Edits to a minibinder against Immunity protein 10

The target is Immunity protein 10 from Micromonospora.

Target sequence: MRFTARDAGVEENEEDDFLDVWMAEGGDPSGIGFSFQCALHEVDQDEVDMGLDSYCVATQNGATVYGPVRAAEFDENVLILTFAPDDADLLRTSERVEIVLAVGADQLAAIKHALRRVLSWGRSSSVPSFTGF

Starting binder: MSVKRAVAELSEILAEAAADPDAIDDEVIEEAQELMAVLGPKGIEHMLKRVRRFNFRKDSREILRILSEAQ

The two are predicted to dock like this:
């Protein structure tokens, strides 16, 4: 699938211990959207043992999946994501998602840098291949 | 059922409940409690700390806390 994100940005919150990059259709809170989050600090061993030591992805419906991205590519202002098939099913989305980031150049650069940081956080087996970052 | 699947399904239920609390019926509560049993106390603690974005920060945490205390 492919959509245009007009509501996109980065939030780092030390109090709640997260870095969040979001990309959503503007104007409608129920529109298509993706959130990419990681912790700022290490998780404990119980979380590692449960497989929760990676970034997560959430959709507008609230489904949250840990480590689902296999490939991430930027082509100018278009982000192209490839998810693992079973994880795409859990997210209720396509295995391949194209996101046109309709934001300014400074915000696009901030999103690109923050997204690389999020998707690289934690368990190495969950880190996707990167192209055009 | 894996932890990954339980988190995905439970987080979706929490989002629906946060968006429309009156839509929560006994069947939804039973499903949520089954998923919470898969997660156990540590998985629930993780979700209380980490469930984020798309209207789930504060309201979803409160709903999850209420459900975990009902067990």
């Amino acid at each position: 699938m492919r959509f245009t994100a007009r509501d996109a940005g980065v939030e780092e919150n030390e109090e709640d211990d997260f870095l969040d990059v979001w990309m959503a259709e503007g104007g409608d809170p129920s529109g298509i959207g993706f959130s990419f989050q990681c912790a700022l600090h290490e998780v404990d061993q119980d979380e590692v043992d449960m497989g929760l030591d990676s970034y997560c992805v959430a959709t507008q419906n609230g489904a949250t999946v840990y480590g689902p991205v296999r490939a991430a590519e930027f082509d100018e202002n278009v982000l192209i994501l490839t998810f693992a098939p079973d994880d795409a099913d859990l997210l209720r989305t396509s295995e391949r998602v194209e996101i046109v980031l309709a934001v300014g150049a400074d915000q696009l650069a901030a999103i690109k840098h923050a997204l690389r940081r999020v998707l690289s956080w934690g368990r190495s087996s969950s880190v996707p291949s990167f192209t055009g970052f | 059922m894996s932890v990954k699947r339980a988190v995905a399904e439970l987080s979706e239920i929490l989002a629906e409940a946060a968006a429309d609390p009156d839509a929560i019926d006994d069947e939804v509560i039973e499903e949520a409690q089954e998923l919470m049993a898969v997660l156990g106390p540590k998985g629930i603690e993780h979700m209380l700390k980490r469930v984020r974005r798309f209207n789930f920060r504060k309201d979803s945490r409160e709903i999850l806390r209420i459900l975990s205390e009902a067990q």

However plausible they look, all structures and binding effects here are predictions, not measurements.

1. The outcome of H46Q/R50W/R53H is a predicted loss of binding against the starting design. In binder helix 3, Gln46 lacks the histidine's hydrogen bonds to target Glu47 and Tyr66, and Trp50 leaves target Ala39. In the following loop, His53 gives up a salt bridge to target Asp20. Fewer polar contacts may explain the loss, but no edit is isolated.

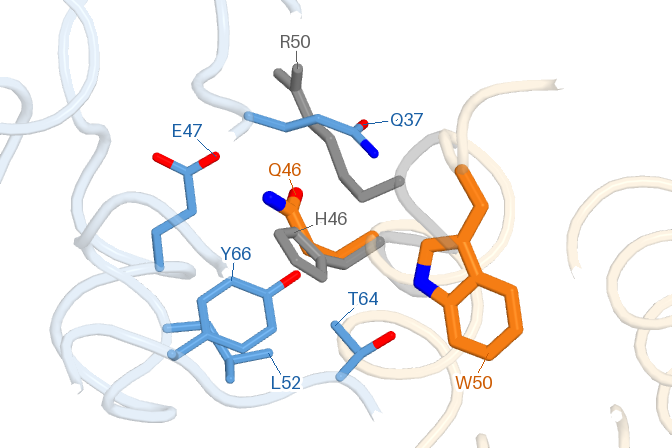
R50W and H46Q near target Gln37, Glu47 and Tyr66, with the old binder overlaid on the new pose: old side chains gray, new ones orange, target residues blue. The close-ups each come from a single predicted structure, whose polar contacts are dashed; the text counts only contacts that most of the models share.

2. What S11T/R50H/R53F does, basically, is leave predicted binding as it was. In binder helix 1, Thr11 preserves serine's hydrogen bonds to the backbone of target Gly62 and Thr64, adding packing against Thr64. Binder His50 makes only glancing contacts and Phe53 no steady ones, so both arginines seem replaceable in this combination. The starting design stays.

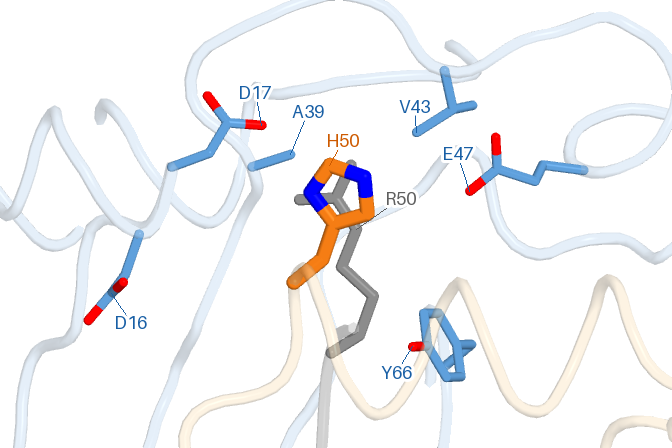
R50H with target Asp17, Ala39 and Glu47.

3. The way I see it, A8M is a large loss for predicted binding. Binder Ala8 lies close enough for a backbone-to-backbone hydrogen bond with target Thr64. Met8 still meets target Leu90, but that bond goes, as does the one from binder Ser11 to target Gly62. The longer side chain probably props helix 1 away from the target strand.

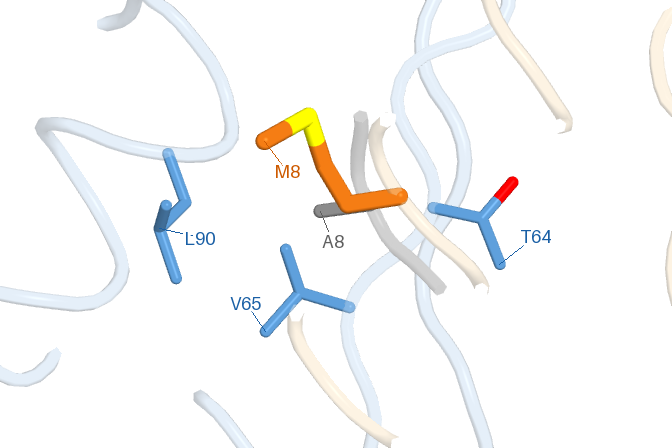
A8M with target Thr64, Val65 and Leu90.

4. The outcome of K4Y is a large predicted loss of binding. Binder Lys4, in helix 1, forms a salt bridge with target Asp87 and a hydrogen bond to the backbone of target Tyr66. Tyrosine packs nearby and hydrogen-bonds to Asp87, but loses the charge pairing and the backbone bond. An aromatic ring appears to be poor compensation.

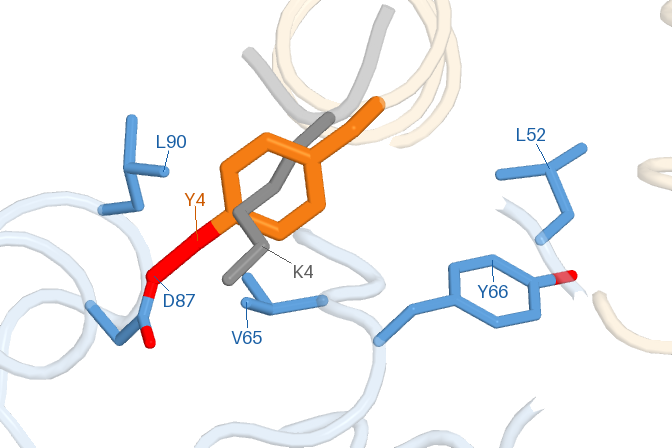
K4Y with target Val65, Tyr66, Asp87 and Leu90.

5. What A8V/L39I/R50A does, basically, is sharply reduce predicted binding. Binder Val8, like methionine, loses the backbone bond to target Thr64. Binder Ala50 no longer packs against target Ala39, and Ile39 in helix 2 drops a faint contact with target Met50. Crowding at binder position 8 is my suspect, though the edits come together.

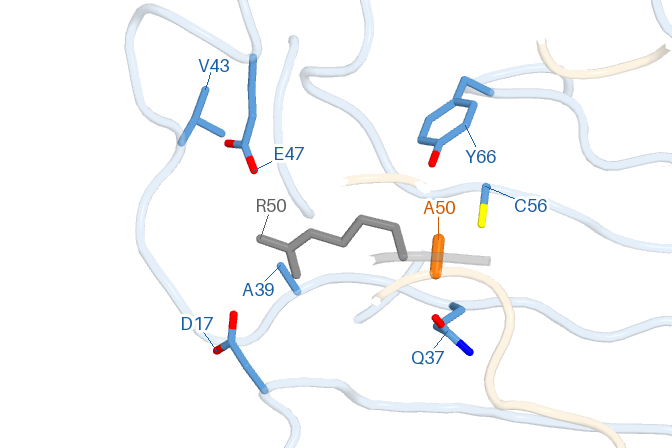
R50A with target Gln37, Ala39, Cys56 and Tyr66.

6. The way I see it, V51L is a gain for predicted binding. Binder Val51, in the loop after helix 3, has no steady target contact, and leucine only brushes target Thr64. Next door, binder Arg52 gains a hydrogen bond to target Gln37, so the benefit may come from how the loop settles. This variant becomes the best design so far.

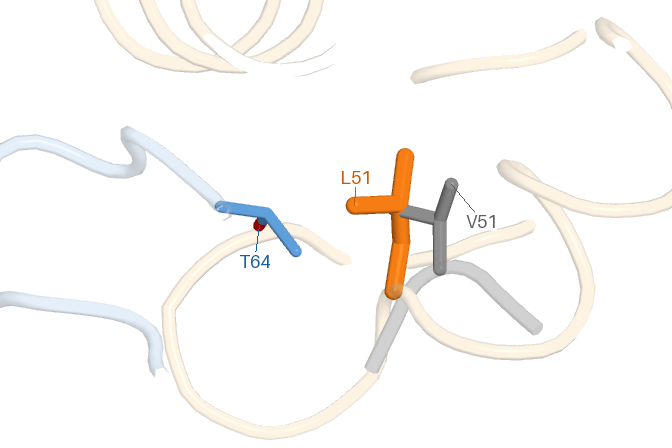
V51L with target Thr64.

7. The outcome of V7M is a predicted loss of binding. Binder Val7, in helix 1, rests against target Thr64 and Tyr66. Methionine keeps Tyr66 but trades Thr64 for target Leu52, while binder Val3 loses that leucine and binder Arg52 loses target Gln37. Compact valine seems to fit better, and it stays.

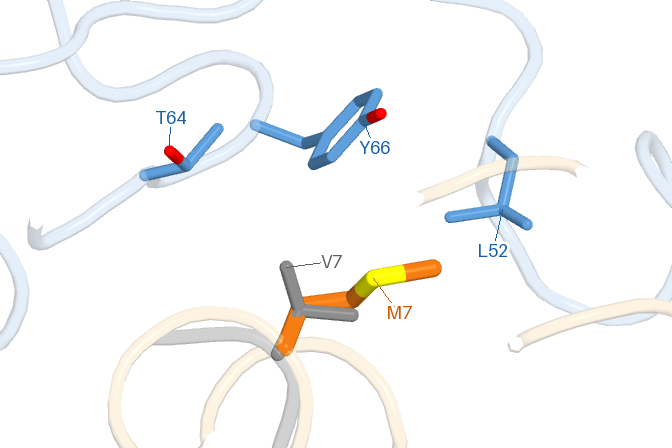
V7M with target Leu52, Thr64 and Tyr66.

8. What A19R/H46K/I66R does, basically, is boost predicted binding. Binder Lys46 exchanges histidine's hydrogen bonds for salt bridges to target Asp44 and Glu47, still packing against target Met50 and Leu52. Binder Arg19 only grazes target Gln60 and Asn61, and Arg66 in helix 4 makes no steady contact. Binder Arg50 gains hydrogen bonds to target Gln37 and the Asp17 backbone, and binder Arg52 to the target's Asp16 backbone. Lysine on an acidic patch is a plausible cause, though untested alone. All three edits carry forward into the best design so far.

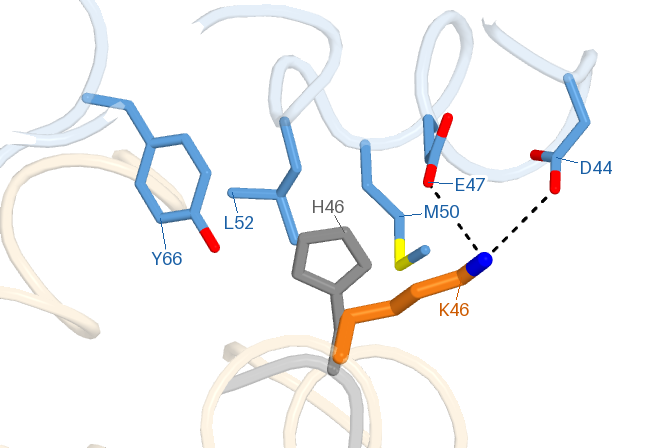
H46K with target Asp44, Glu47, Met50 and Leu52.

9. The way I see it, K4T/R53H/N55S is a large loss for predicted binding. Binder Thr4 loses both of lysine's polar links, to target Asp87 and Tyr66. Binder His53 retains its packing but replaces salt bridges to target Glu11 and Asp20 with a hydrogen bond to Asp20. Binder Ser55 drops asparagine's bond to the target's Gly62 backbone. The K4Y result suggests that losing the lysine contributes.

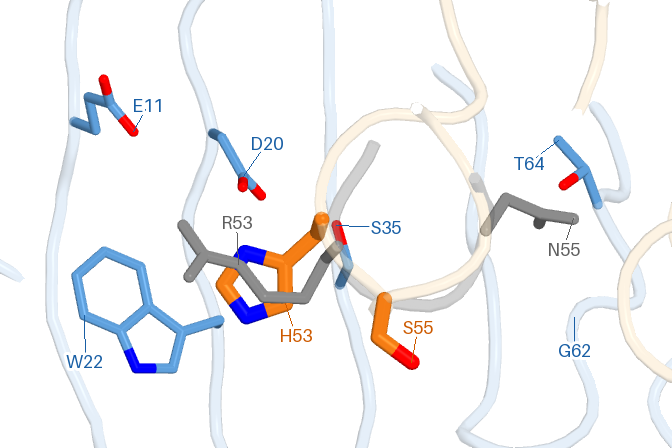
R53H and N55S with target Glu11, Asp20, Trp22 and Gly62.

10. The outcome of V3L/K46S/F54L is a large predicted loss of binding. Binder Phe54, in the loop, packs against target residues Gly33 to Ser35 and Ala58 to Gln60, whereas leucine holds no steady contact. Binder Ser46 forfeits both salt bridges, and Leu3 shifts from target Leu52 to Met50. Losing either the broad ring or the charge could account for much of this.

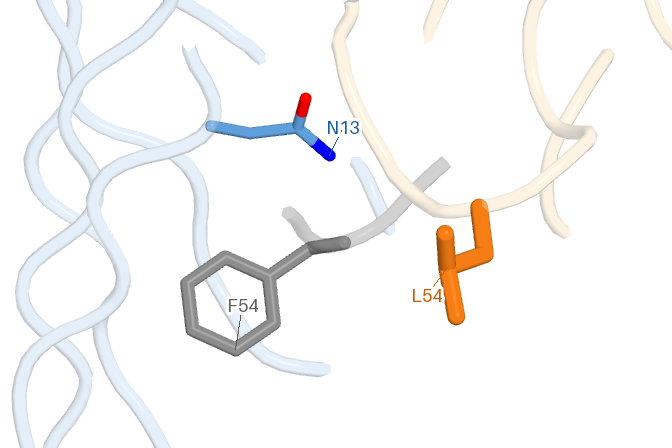
F54L with target Asn13, the old binder overlaid on the new pose.

11. What S11T/R52H/N55G does, basically, is reduce predicted binding. Binder Thr11 again keeps serine's bonds. Binder His52 holds on to target Phe18 and Gln37, swapping a bond to the target's Asp16 backbone for one to Asp20. Binder Gly55 loses target Gly62 and may loosen the loop, but the contacts do not single out a cause.

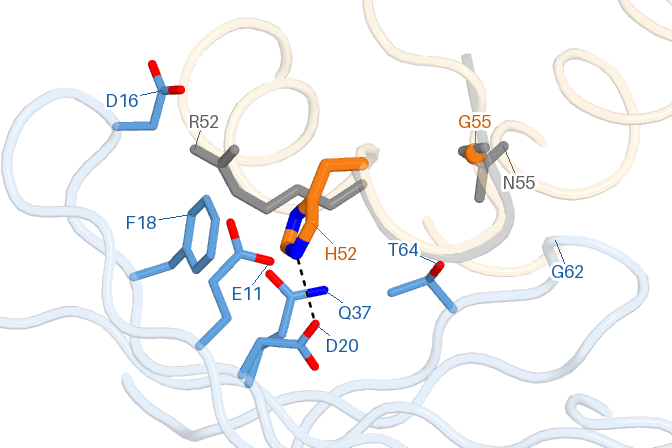
R52H and N55G with target Asp16, Asp20, Gln37 and Gly62.

12. The way I see it, E12V/R50S/N55S is a large loss for predicted binding. Binder Val12 preserves glutamate's packing in helix 1 but cannot form its salt bridge to target Arg92. Binder Arg50 by now engages target Asp17, Gln37 and Cys38 through several polar bonds, which serine replaces with a hydrogen bond to target Tyr66. Binder Ser55 again loses target Gly62. The combined loss of polar links is the likely cause.

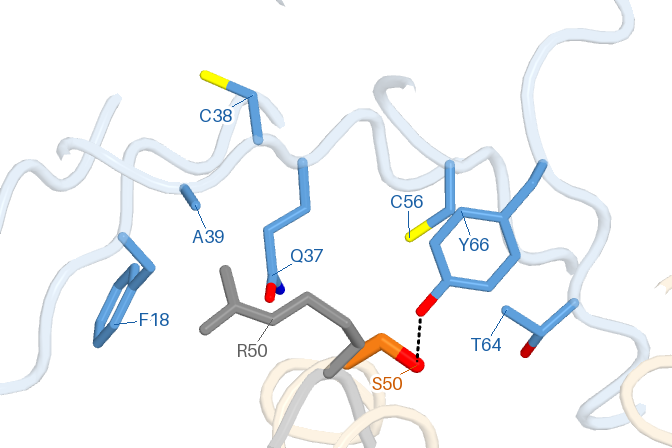
R50S with target Gln37, Cys38, Ala39 and Tyr66.

13. The outcome of R5V/V7H/A8F is a large predicted loss of binding. The model cannot place this binder reliably, so its contacts are unknown. The original residues lie against target Thr64, Tyr66 and Leu90, and rings at binder positions 7 and 8 may be too bulky, consistent with the earlier enlargements there.

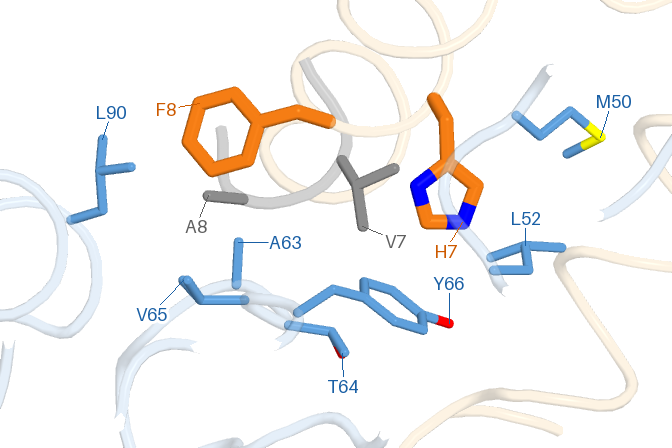
V7H and A8F with target Thr64, Tyr66 and Leu90.

14. What A15V/R53F/F54Q does, basically, is sharply reduce predicted binding. Binder Val15 packs more closely than alanine against target Asn61 and Gly62. However, binder Phe53 loses arginine's salt bridges, and Gln54 loses phenylalanine's broad packing. Since R53F was tolerated in variant 2, I suspect F54Q more, although that was a different background.

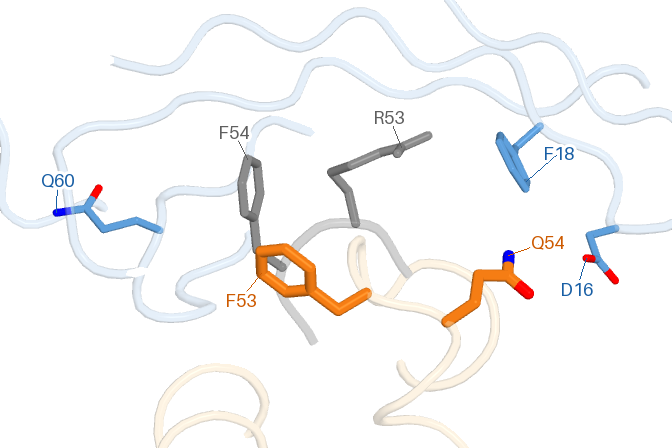
F54Q and R53F with target Asp16, Phe18 and Gln60, the old binder overlaid on the new pose.

15. The way I see it, K4R/L51F/R52D is a loss for predicted binding. Binder Arg4 keeps both of lysine's polar links but approaches the like charge of target Arg70. Binder Phe51 takes up contacts with target Phe18, Asp20 and Gln37, while Asp52 loses all of arginine's steady contacts. An acid probably suits this acidic surface poorly, though any of the edits could contribute.

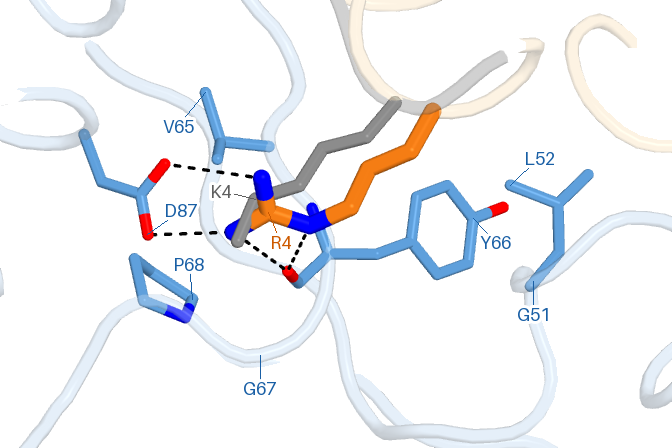
K4R with target Val65, Tyr66 and Asp87.

16. The outcome of E12G/R50W/R53Y is a large predicted loss of binding. Binder Gly12 loses the salt bridge to target Arg92 and may weaken the helix. Binder Trp50 packs against target Ala39, Cys56 and Tyr66 without arginine's polar bonds, and Tyr53 makes only light contacts. Aromatic packing apparently does not repay the lost charge pairs.

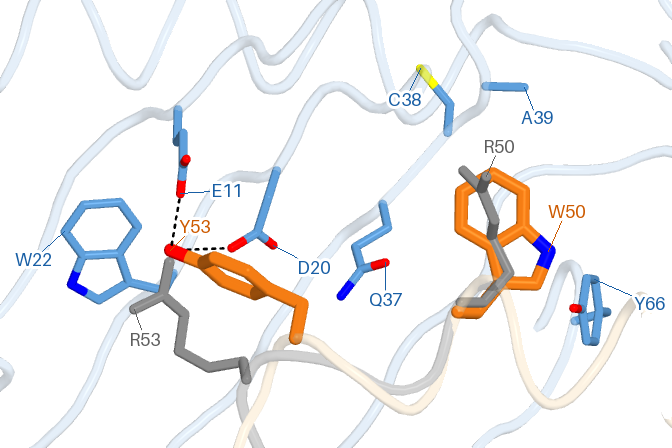
R50W and R53Y with target Asp20, Trp22, Gln37 and Tyr66.

The best design overall is variant 8, which carries A19R/H46K/V51L/I66R. It is predicted to bind far better than the starting design, with a confidently modelled interface.

Final binder: MSVKRAVAELSEILAEAARDPDAIDDEVIEEAQELMAVLGPKGIEKMLKRLRRFNFRKDSREILRRLSEAQ

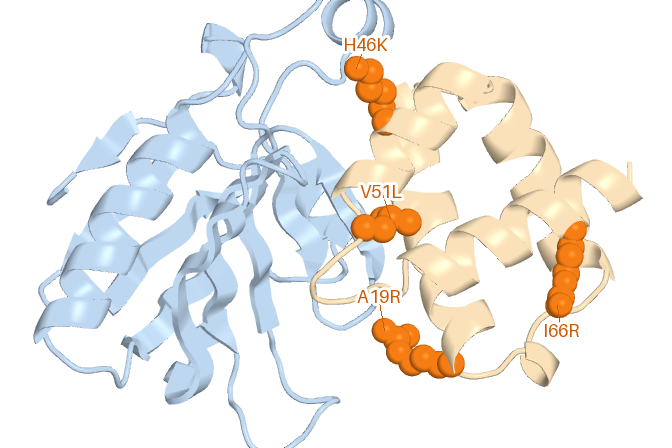
The final complex, with the target pale blue, the binder pale orange and side chains that differ from the start as orange spheres.

The predictions favor a binder whose helix 1 lies close along target residues Gly62 to Tyr66. Single edits support lysine at binder position 4, reaching target Asp87, compact valine at 7 and small alanine at 8. Binder position 11 appears to accept either serine or threonine, and glutamate at 12 pairs with target Arg92.

For helix 3 and its loop, the predictions favor positive side chains facing the target's acids: binder Lys46 at target Asp44 and Glu47, binder Arg50 and Arg52 around target Asp16, Asp17 and Gln37, and binder Arg53 at target Glu11 and Asp20. They also favor the binder's broad Phe54 ring and Asn55, which bonds to the target backbone. This evidence comes from combined edits, and Arg50 and Arg53 were replaceable in one early variant. At binder position 51, leucine is favored over valine on its own.

The changes to avoid, on these predictions, are added bulk at binder positions 7 and 8, a neutral residue at 4 and, less certainly, removing the ring at 54 or stripping several polar links at once.